Side-chain replacements in a nanobody against a peptide ABC transporter substrate-binding protein

The starting design was a nanobody of 118 residues, set with its CDR2 and CDR3 loops against a helical face of its target, a gammaproteobacterial peptide ABC transporter substrate-binding protein (possibly just one domain of it). Every structure and outcome described here was computed, not measured.

Target sequence: MISESDWKKFKKIREKALDKFCSLALEDIQEALNKKDADAHSRYLYVYKIVENNDKRLSLIFDDYRRSKARIQLALMVSSDLVDEQDLNVLSDDLQEFIAKNG

Starting nanobody: QVQLVESGGGLVQAGGSLRLSCAASRSDVNVLVMGWYRQAPGKQRELVADIFKSGDTEYADSVKGRFTIARDNAKNTAYLQMNSLKPEDTAVYYCNAIIRLGGFEQLWGQGTQVTVSS

Predicted structure:
Amino acid sequence: MISESDWKKFKKIREKALDKFCSLALEDIQEALNKKDADAHSRYLYVYKIVENNDKRLSLIFDDYRRSKARIQLALMVSSDLVDEQDLNVLSDDLQEFIAKNG
Amino acid sequence: QVQLVESGGGLVQAGGSLRLSCAASRSDVNVLVMGWYRQAPGKQRELVADIFKSGDTEYADSVKGRFTIARDNAKNTAYLQMNSLKPEDTAVYYCNAIIRLGGFEQLWGQGTQVTVSS
């Protein structure tokens, strides 16, 4: 189980990672809205697909916020390039080693 | 296109053992983590155990020391050895995997009933 110290730091890391994820998703939506090379129906369906795919990834990485899932979720956040290295460096050595192997 | 094929489960007396297996239908897919969740009637689905490709494991507190998870990376197959089973272990056990296929995808097995009689 993740230590109390690592859990408190994970909470802050998760907040930043979620904001970064959503910001990137909003950029993708904006790019899709700016394209005018197809009819409106096709463009509407494409935006819907972007939202749907991002929501599935968001749910996988961030939903069910529990201490028991913190290691899996952190690994997924790191693998998705959502976490600054400086924030990882303050975690315990055991958690950093886990992330180096699995992130 | 990738499915989880589950086996094992069934009825066992308290104190007994069972072994669950779960294989991804393709061995050429990158499976980052495999494991089991369980759901008893009227309760939320909860993590039982998982194992990363590295061999790192996680266990629910309620099963530590009794359950052991292992995986064969060449076959993309995980095994859950369940010893010293108790009636409170009765649930449907769902294999779960997270794969990397472009982005991340989560897969669920169909579920396997485990019933522990007193």

Numbering runs sequentially along each chain and follows no antibody scheme. In CDR2, F52 lay against target I72, F98 and N102, while S54 hydrogen-bonded to target N102. D56 touched target F98, hydrogen-bonded to N102 and formed a salt bridge with K101. Target R71 was held by a backbone hydrogen bond from T57 and a salt bridge from E58. In CDR3, I98 covered target L60 and L76, F104 covered target L76 and S79, and Q106 leaned on target L60.

Each candidate was made from the incumbent, the best design so far, and compared with it. Replacements always refer to the nanobody, and target residues are marked as such.

1. The first candidate combined E58D, at the salt bridge to target R71, with I98Y, over target L60 and L76. The predicted effect was positive, and it became the incumbent. D58 kept the salt bridge, while Y98 retained both leucine contacts, reached target I72 and hydrogen-bonded to target K69. L32 and the S54 backbone engaged target N102, although D56 lost its bond there and Q106 eased off target L60. Tyrosine plausibly suited a greasy patch with a polar rim, but the two replacements were not separated.

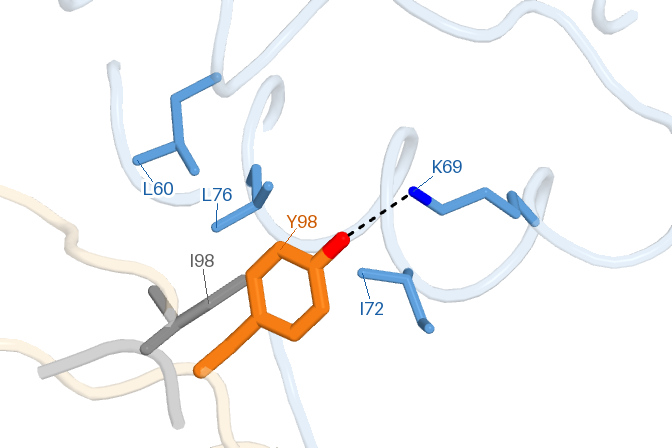
I98Y beside target L60, K69, I72 and L76, with the old side chain gray, the new one orange and target residues blue. The close-ups each come from a single predicted structure, whose polar contacts are dashed; the discussion ignores those that don't recur across predictions.

2. Y98E exchanged the ring lying on target L60, I72 and L76, and bonded to K69, for an acid. This candidate was predicted to bind far worse, and the model could not place it reliably. Any attraction to the lysine probably failed to repay the cost of putting a charge against nonpolar side chains.

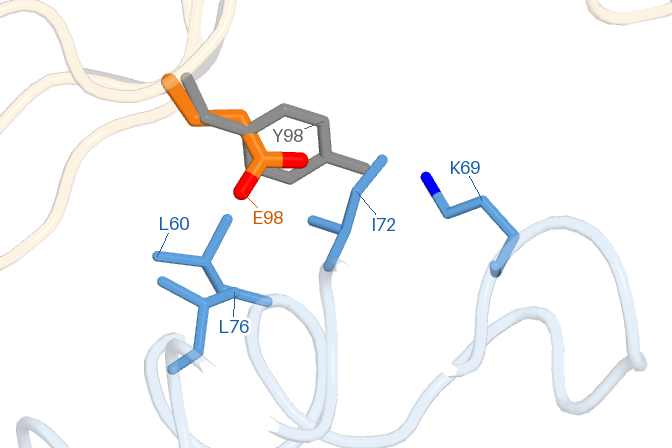
Y98E with target L60, K69, I72 and L76.

3. Next came V33L, T57S, R100Q and E105L. V33 had touched target I72 and the T57 backbone had bonded to target R71, while R100 and E105 only grazed target S79 and L60, respectively. By the model, the result was much less likely to bind. L33 still met target I72, now joined by L32, but S57 lost the backbone bond and Q100 had no lasting contact. Y37 replaced Y98 as the partner of target K69. The lost bonds may have mattered, though no single replacement could be blamed.

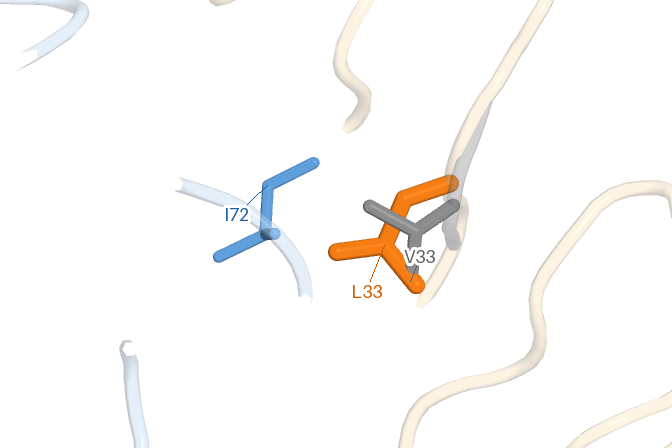
V33L next to target I72.

4. V33M altered the contact with target I72, and F52Y added a hydroxyl to the ring resting on target R71, I72, F98 and N102. The pair was predicted to bind more weakly. Y52 bonded to the backbone of target I72 but stopped packing against R71, M33 scarcely reached target I72, and S54 lost its backbone bond to target N102. The new hydrogen bond apparently did not make up for the looser fit.

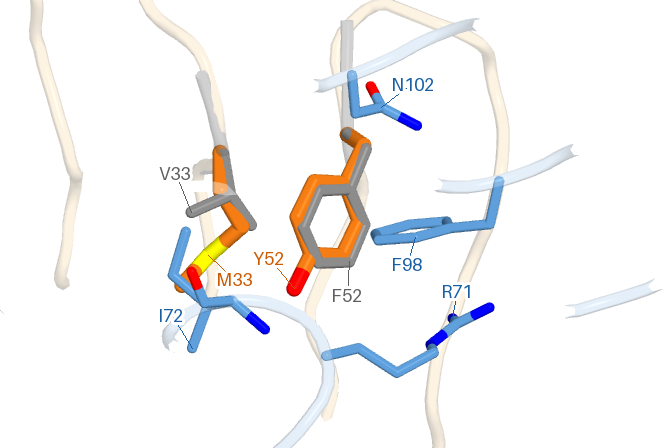
F52Y and V33M among target R71, I72, F98 and N102.

5. This candidate carried K53T, S54Y, Y98H and R100K. K53 had brushed target K101 and N102, S54 had bonded to target N102, Y98 had covered the patch around target L76, and R100 had skimmed target S79. The predicted effect was strongly negative, with no dependable binding position. A bulky ring at 54 and a smaller, more polar one at 98 could have disturbed both loops' contacts at once.

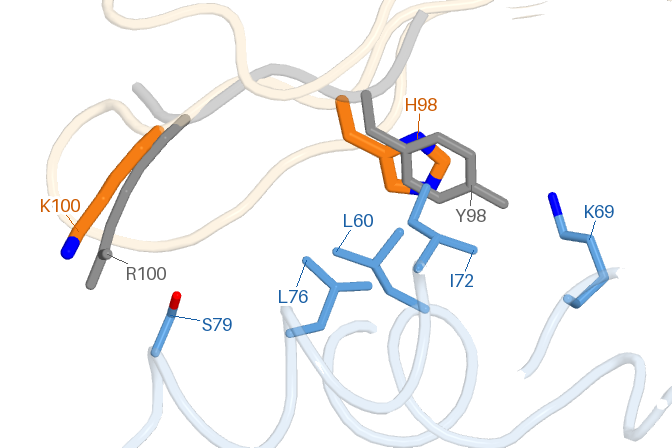
Y98H and R100K with target L60, K69, I72, L76 and S79.

6. L32A shortened a side chain touching target A75, L76 and N102, and D58Y removed the charge paired with target R71. With them came Y98I and F104I, at the two rings on target L76. The set was predicted to be very harmful and gave no trustworthy complex. Three of the replacements trimmed the cover over the same leucine, a likely cost on top of the missing salt bridge.

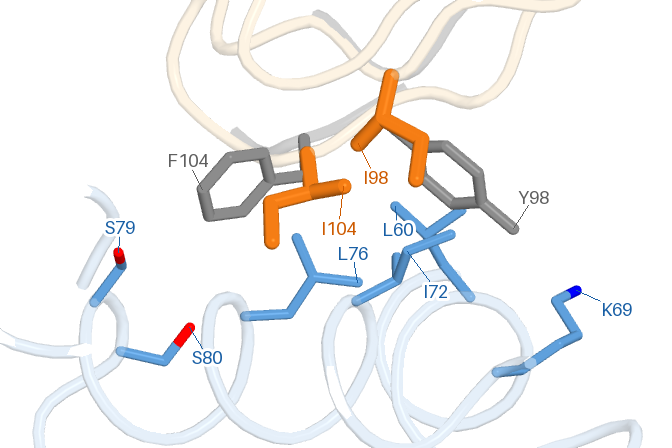
F104I and Y98I, with the variant laid onto the earlier design's pose, near target L60, K69, I72, L76, S79 and S80.

7. F52L alone replaced the ring that met target R71, I72, F98 and N102. Predicted binding was far weaker, and the model settled on no convincing arrangement. Since leucine is also hydrophobic, the site seemed to need the breadth and flatness of an aromatic ring.

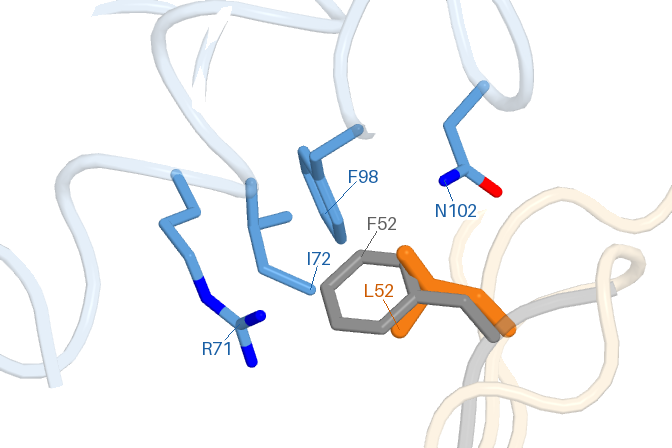
F52L amid target R71, I72, F98 and N102.

8. S54E changed the serine that touched target K101 and bonded to N102, and F104M changed the ring on target L76 and S79. The candidate was predicted to bind much worse. The nanobody shifted, leaving E54 without a stable partner and M104 on target L76 alone. Y37 gained a bond to target K69, but L32 left target N102, Y98 left target L60, and the salt bridge from D56 to target K101 broke. Weakening both ends of the interface may have let it slide.

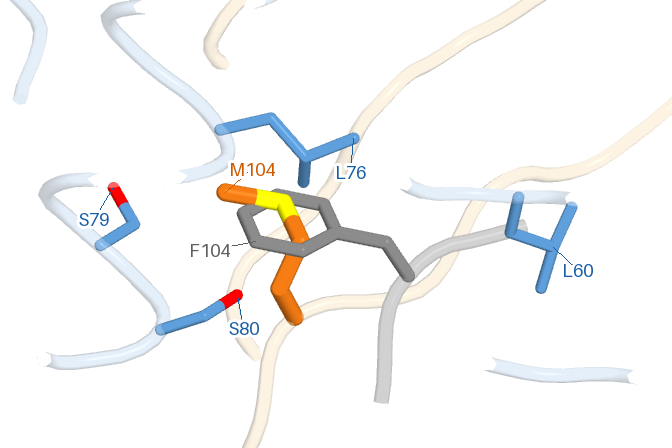
F104M with target L60, L76, S79 and S80.

9. L32F and Y98W enlarged the residues on either side of target L76, one also touching target A75 and N102, the other target L60, I72 and K69. The model made this candidate less likely to bind. W98 kept the nonpolar contacts but not the bond to target K69, and F32 only grazed target L76. D56 regained its bond to target N102, while S54 lost its backbone bond there and its contact with K101. The extra bulk seemed to fit less closely.

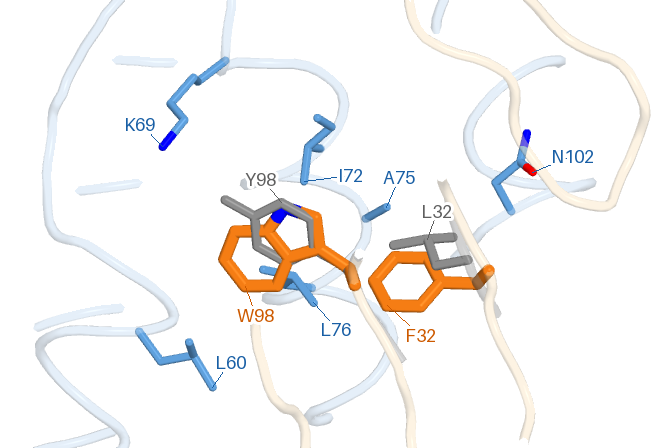
Y98W and L32F around target L60, K69, I72, A75, L76 and N102.

10. F104W enlarged the ring lying on target L76 and S79. It was predicted to bind more tightly and became the incumbent. W104 kept both contacts and added a hydrogen bond to target S79, while K53 settled against target N102. The indole probably suited this spot because it offers a nonpolar face to the leucine and an NH to the serine.

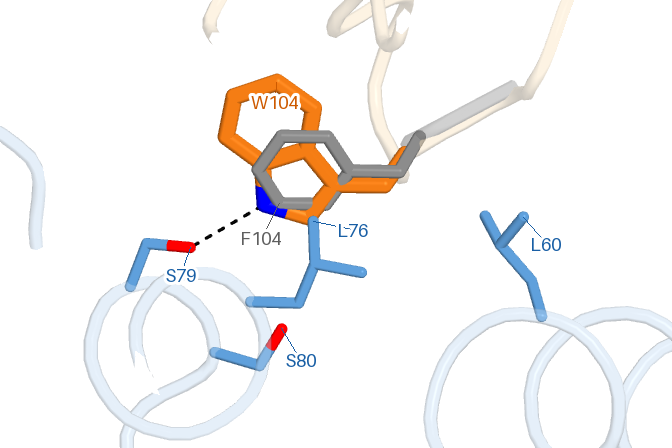
F104W with target L60, L76, S79 and S80.

11. F52Y, at the ring between target R71, I72, F98 and N102, was paired with D58W, at the salt bridge to target R71. The predicted effect was negative. Y52 again gave up its packing against the arginine and W58 hardly touched it, although Q106 returned to target L60. A looser hold on target R71 was the likely cost.

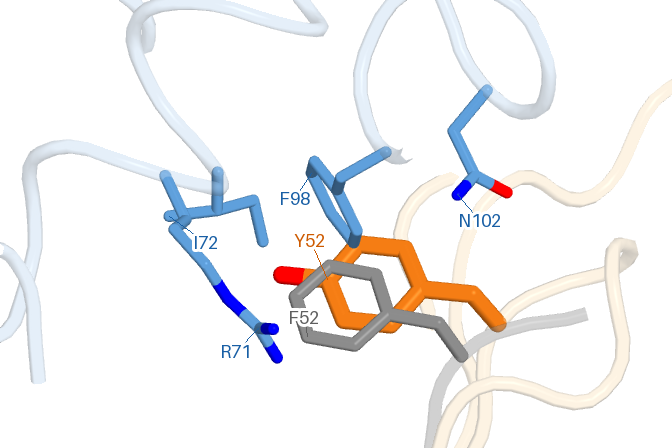
F52Y beside target R71, I72, F98 and N102.

12. Here the replacements were L32I, D56Y, D58Y and R100W. L32 had met target A75, L76 and N102, the aspartates had paired with target K101 and R71, and R100 had by now bonded to the backbone of target S79. The model judged binding far less likely and offered no reliable placement. Removing both salt bridges was a plausible cause, though it was not tested separately.

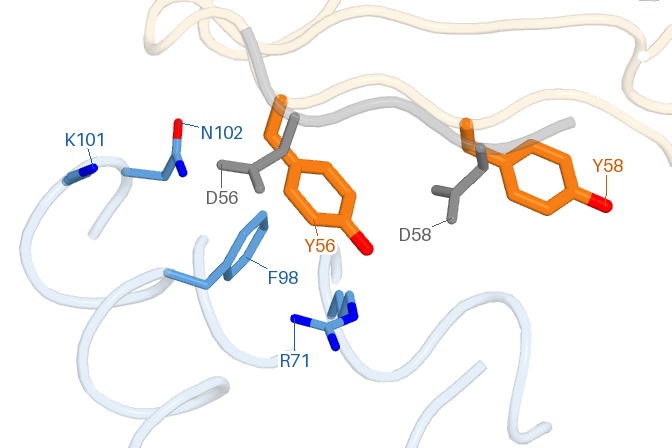
D56Y and D58Y with target R71, F98, K101 and N102.

13. K53F, at a lysine resting on target N102, accompanied F52Y, whose original ring touched that residue along with target R71, I72 and F98. Together they were predicted to be harmful. F53 made only glancing contact with target N102, Y52 once more left target R71, and Q106 leaned on target L60. All the Y52 candidates had lost that arginine contact, suggesting a poorly accommodated hydroxyl, though each carried another replacement.

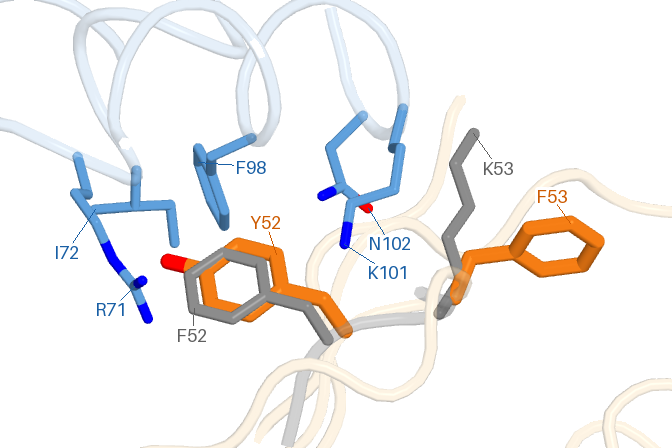
F52Y and K53F near target R71, I72, F98, K101 and N102.

14. V33A and F52L shrank two side chains on target I72, D56M neutralized the partner of target K101, and G103D put an acid where there had been no persistent contact. This candidate was predicted to bind far more weakly, and its position was uncertain. F52L had already done as much alone, so little could be learned about the others.

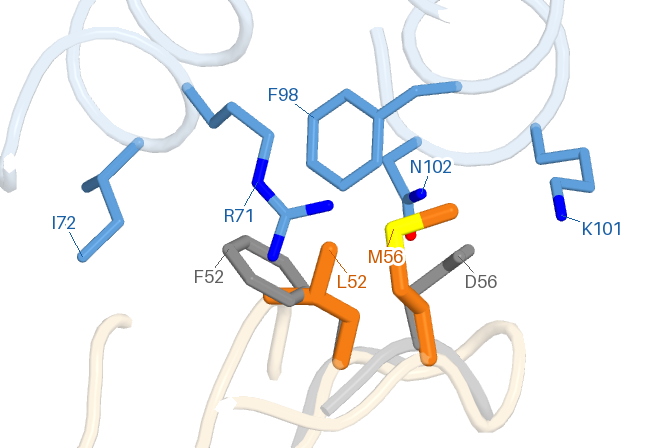
F52L and D56M, with the variant laid onto the earlier design's pose, beside target R71, I72, F98, K101 and N102.

15. G102E gave a side chain to a CDR3 position without regular contacts, and E105T changed a residue that skimmed target L60. The pair was predicted to be harmless but no real help, so the incumbent stayed. E102 formed a salt bridge with target R57, and T105 remained marginal. A bridge at the edge of the interface may gain little over contact with water.

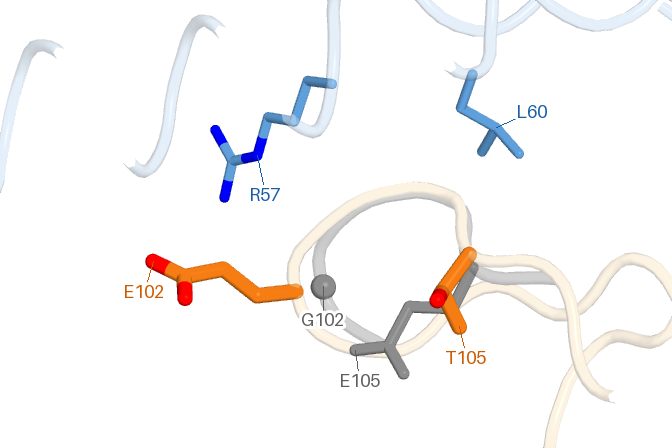
G102E and E105T with target R57 and L60.

16. N30S and G103F changed residues that made no lasting contact, R100L replaced the arginine bonded to the backbone of target S79, and Q106E changed one grazing target L60. The combination was predicted to be helpful and became the incumbent. F103 spread across target R57, L60 and I61. S30 and L100 had no consistent partners, and E106 merely brushed target L60 and K69. The added nonpolar packing was the likeliest explanation, but G103F was never tried alone.

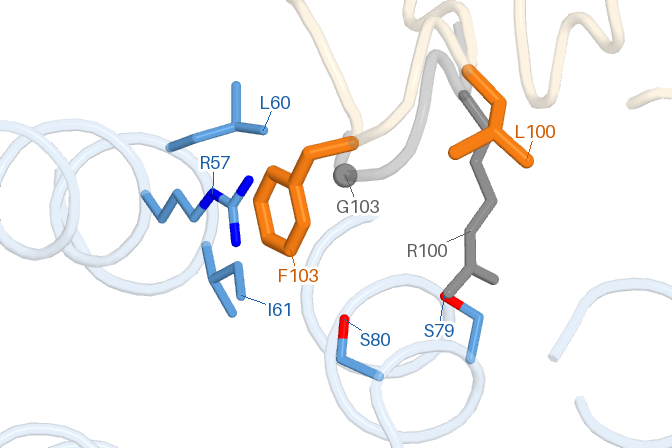
G103F and R100L with target R57, L60, I61, S79 and S80.

17. S54E, this time alone, replaced the serine that touched target K101 and hydrogen-bonded to N102. The candidate was predicted to bind worse. E54 lay against both residues but lost the hydrogen bonds and formed no salt bridge with the lysine. Close polar pairing apparently mattered more here than complementary charge.

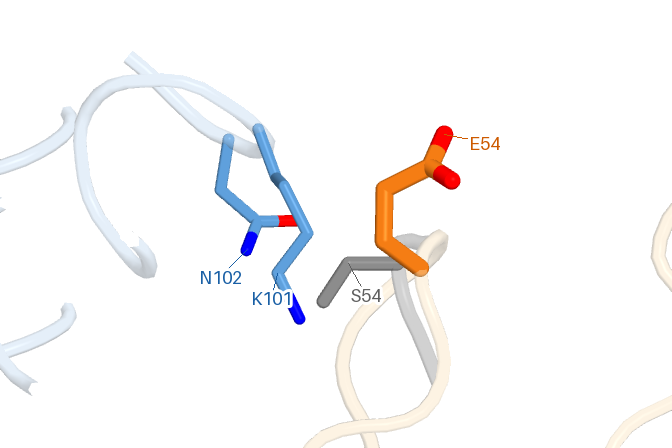
S54E beside target K101 and N102.

18. D58E, Y98I, L100R and F103G restored four starting residues. D58 had held target R71 and the backbone of target M1, Y98 had met target L60, K69, I72 and L76, L100 had been free, and F103 had covered target R57, L60 and I61. The predicted effect was strongly negative. E58 kept the salt bridge and R100 regained its bond to target S79, but I98 reached only the leucines and G103 just grazed target R57. V33 also left target I72, while F52 and T57 lost their hold on target R71. Removing the two rings probably loosened the whole interface.

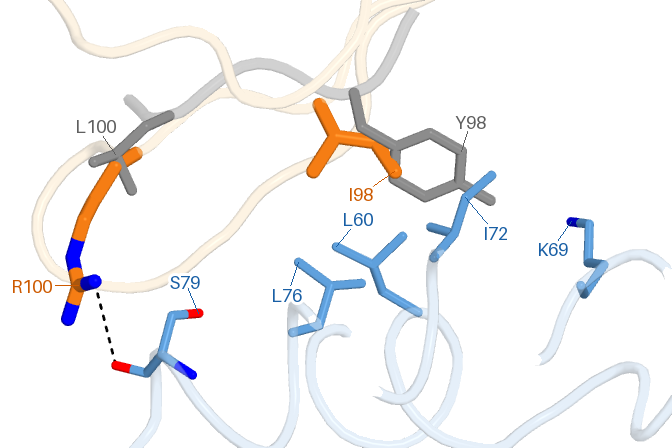
Y98I and L100R with target L60, K69, I72, L76 and S79.

The best design overall was candidate 16, carrying N30S, E58D, I98Y, R100L, G103F, F104W and Q106E. It was predicted to bind far better than the start, and its interface was modelled with confidence.

Final nanobody: QVQLVESGGGLVQAGGSLRLSCAASRSDVSVLVMGWYRQAPGKQRELVADIFKSGDTDYADSVKGRFTIARDNAKNTAYLQMNSLKPEDTAVYYCNAYILLGFWEELWGQGTQVTVSS

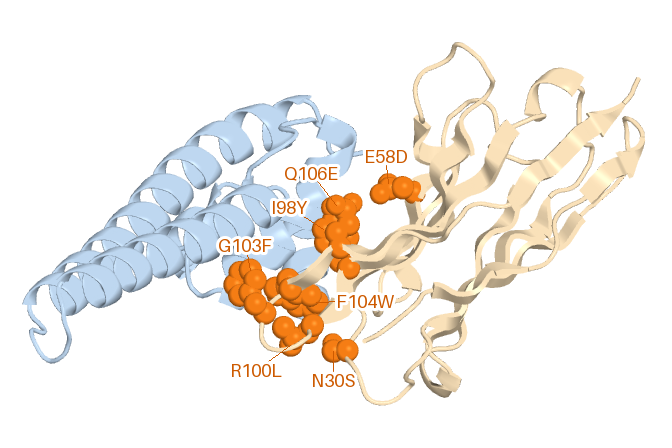
The whole final complex, with the target pale blue, the nanobody pale orange and side chains that differ from the start as orange spheres.

Against this target, the predictions favored aromatic cover of the nonpolar helical face, with polar groups matched to its rim. That meant phenylalanine at nanobody position 52 against target I72 and F98, tyrosine at 98 spanning target L60, I72 and L76 and bonding to K69, and tryptophan at 104 on target L76 and S79. Phenylalanine at 103, reaching target I61, was supported only in combination, as were the modest aliphatic side chains of L32 and V33. In CDR2, the favored designs kept a small serine at 54 for target N102, the T57 backbone bond to target R71, and acids at 56 and 58 for target K101 and R71.

The clearest things to avoid were leucine at 52 and glutamate at 54 or 98. Candidates with tyrosine at 52, smaller side chains at 104 or neutral residues in place of those acids were also disfavored, though always alongside other replacements. Extra bulk or another salt bridge did not guarantee a predicted gain, which came when new contacts were added with the central packing intact.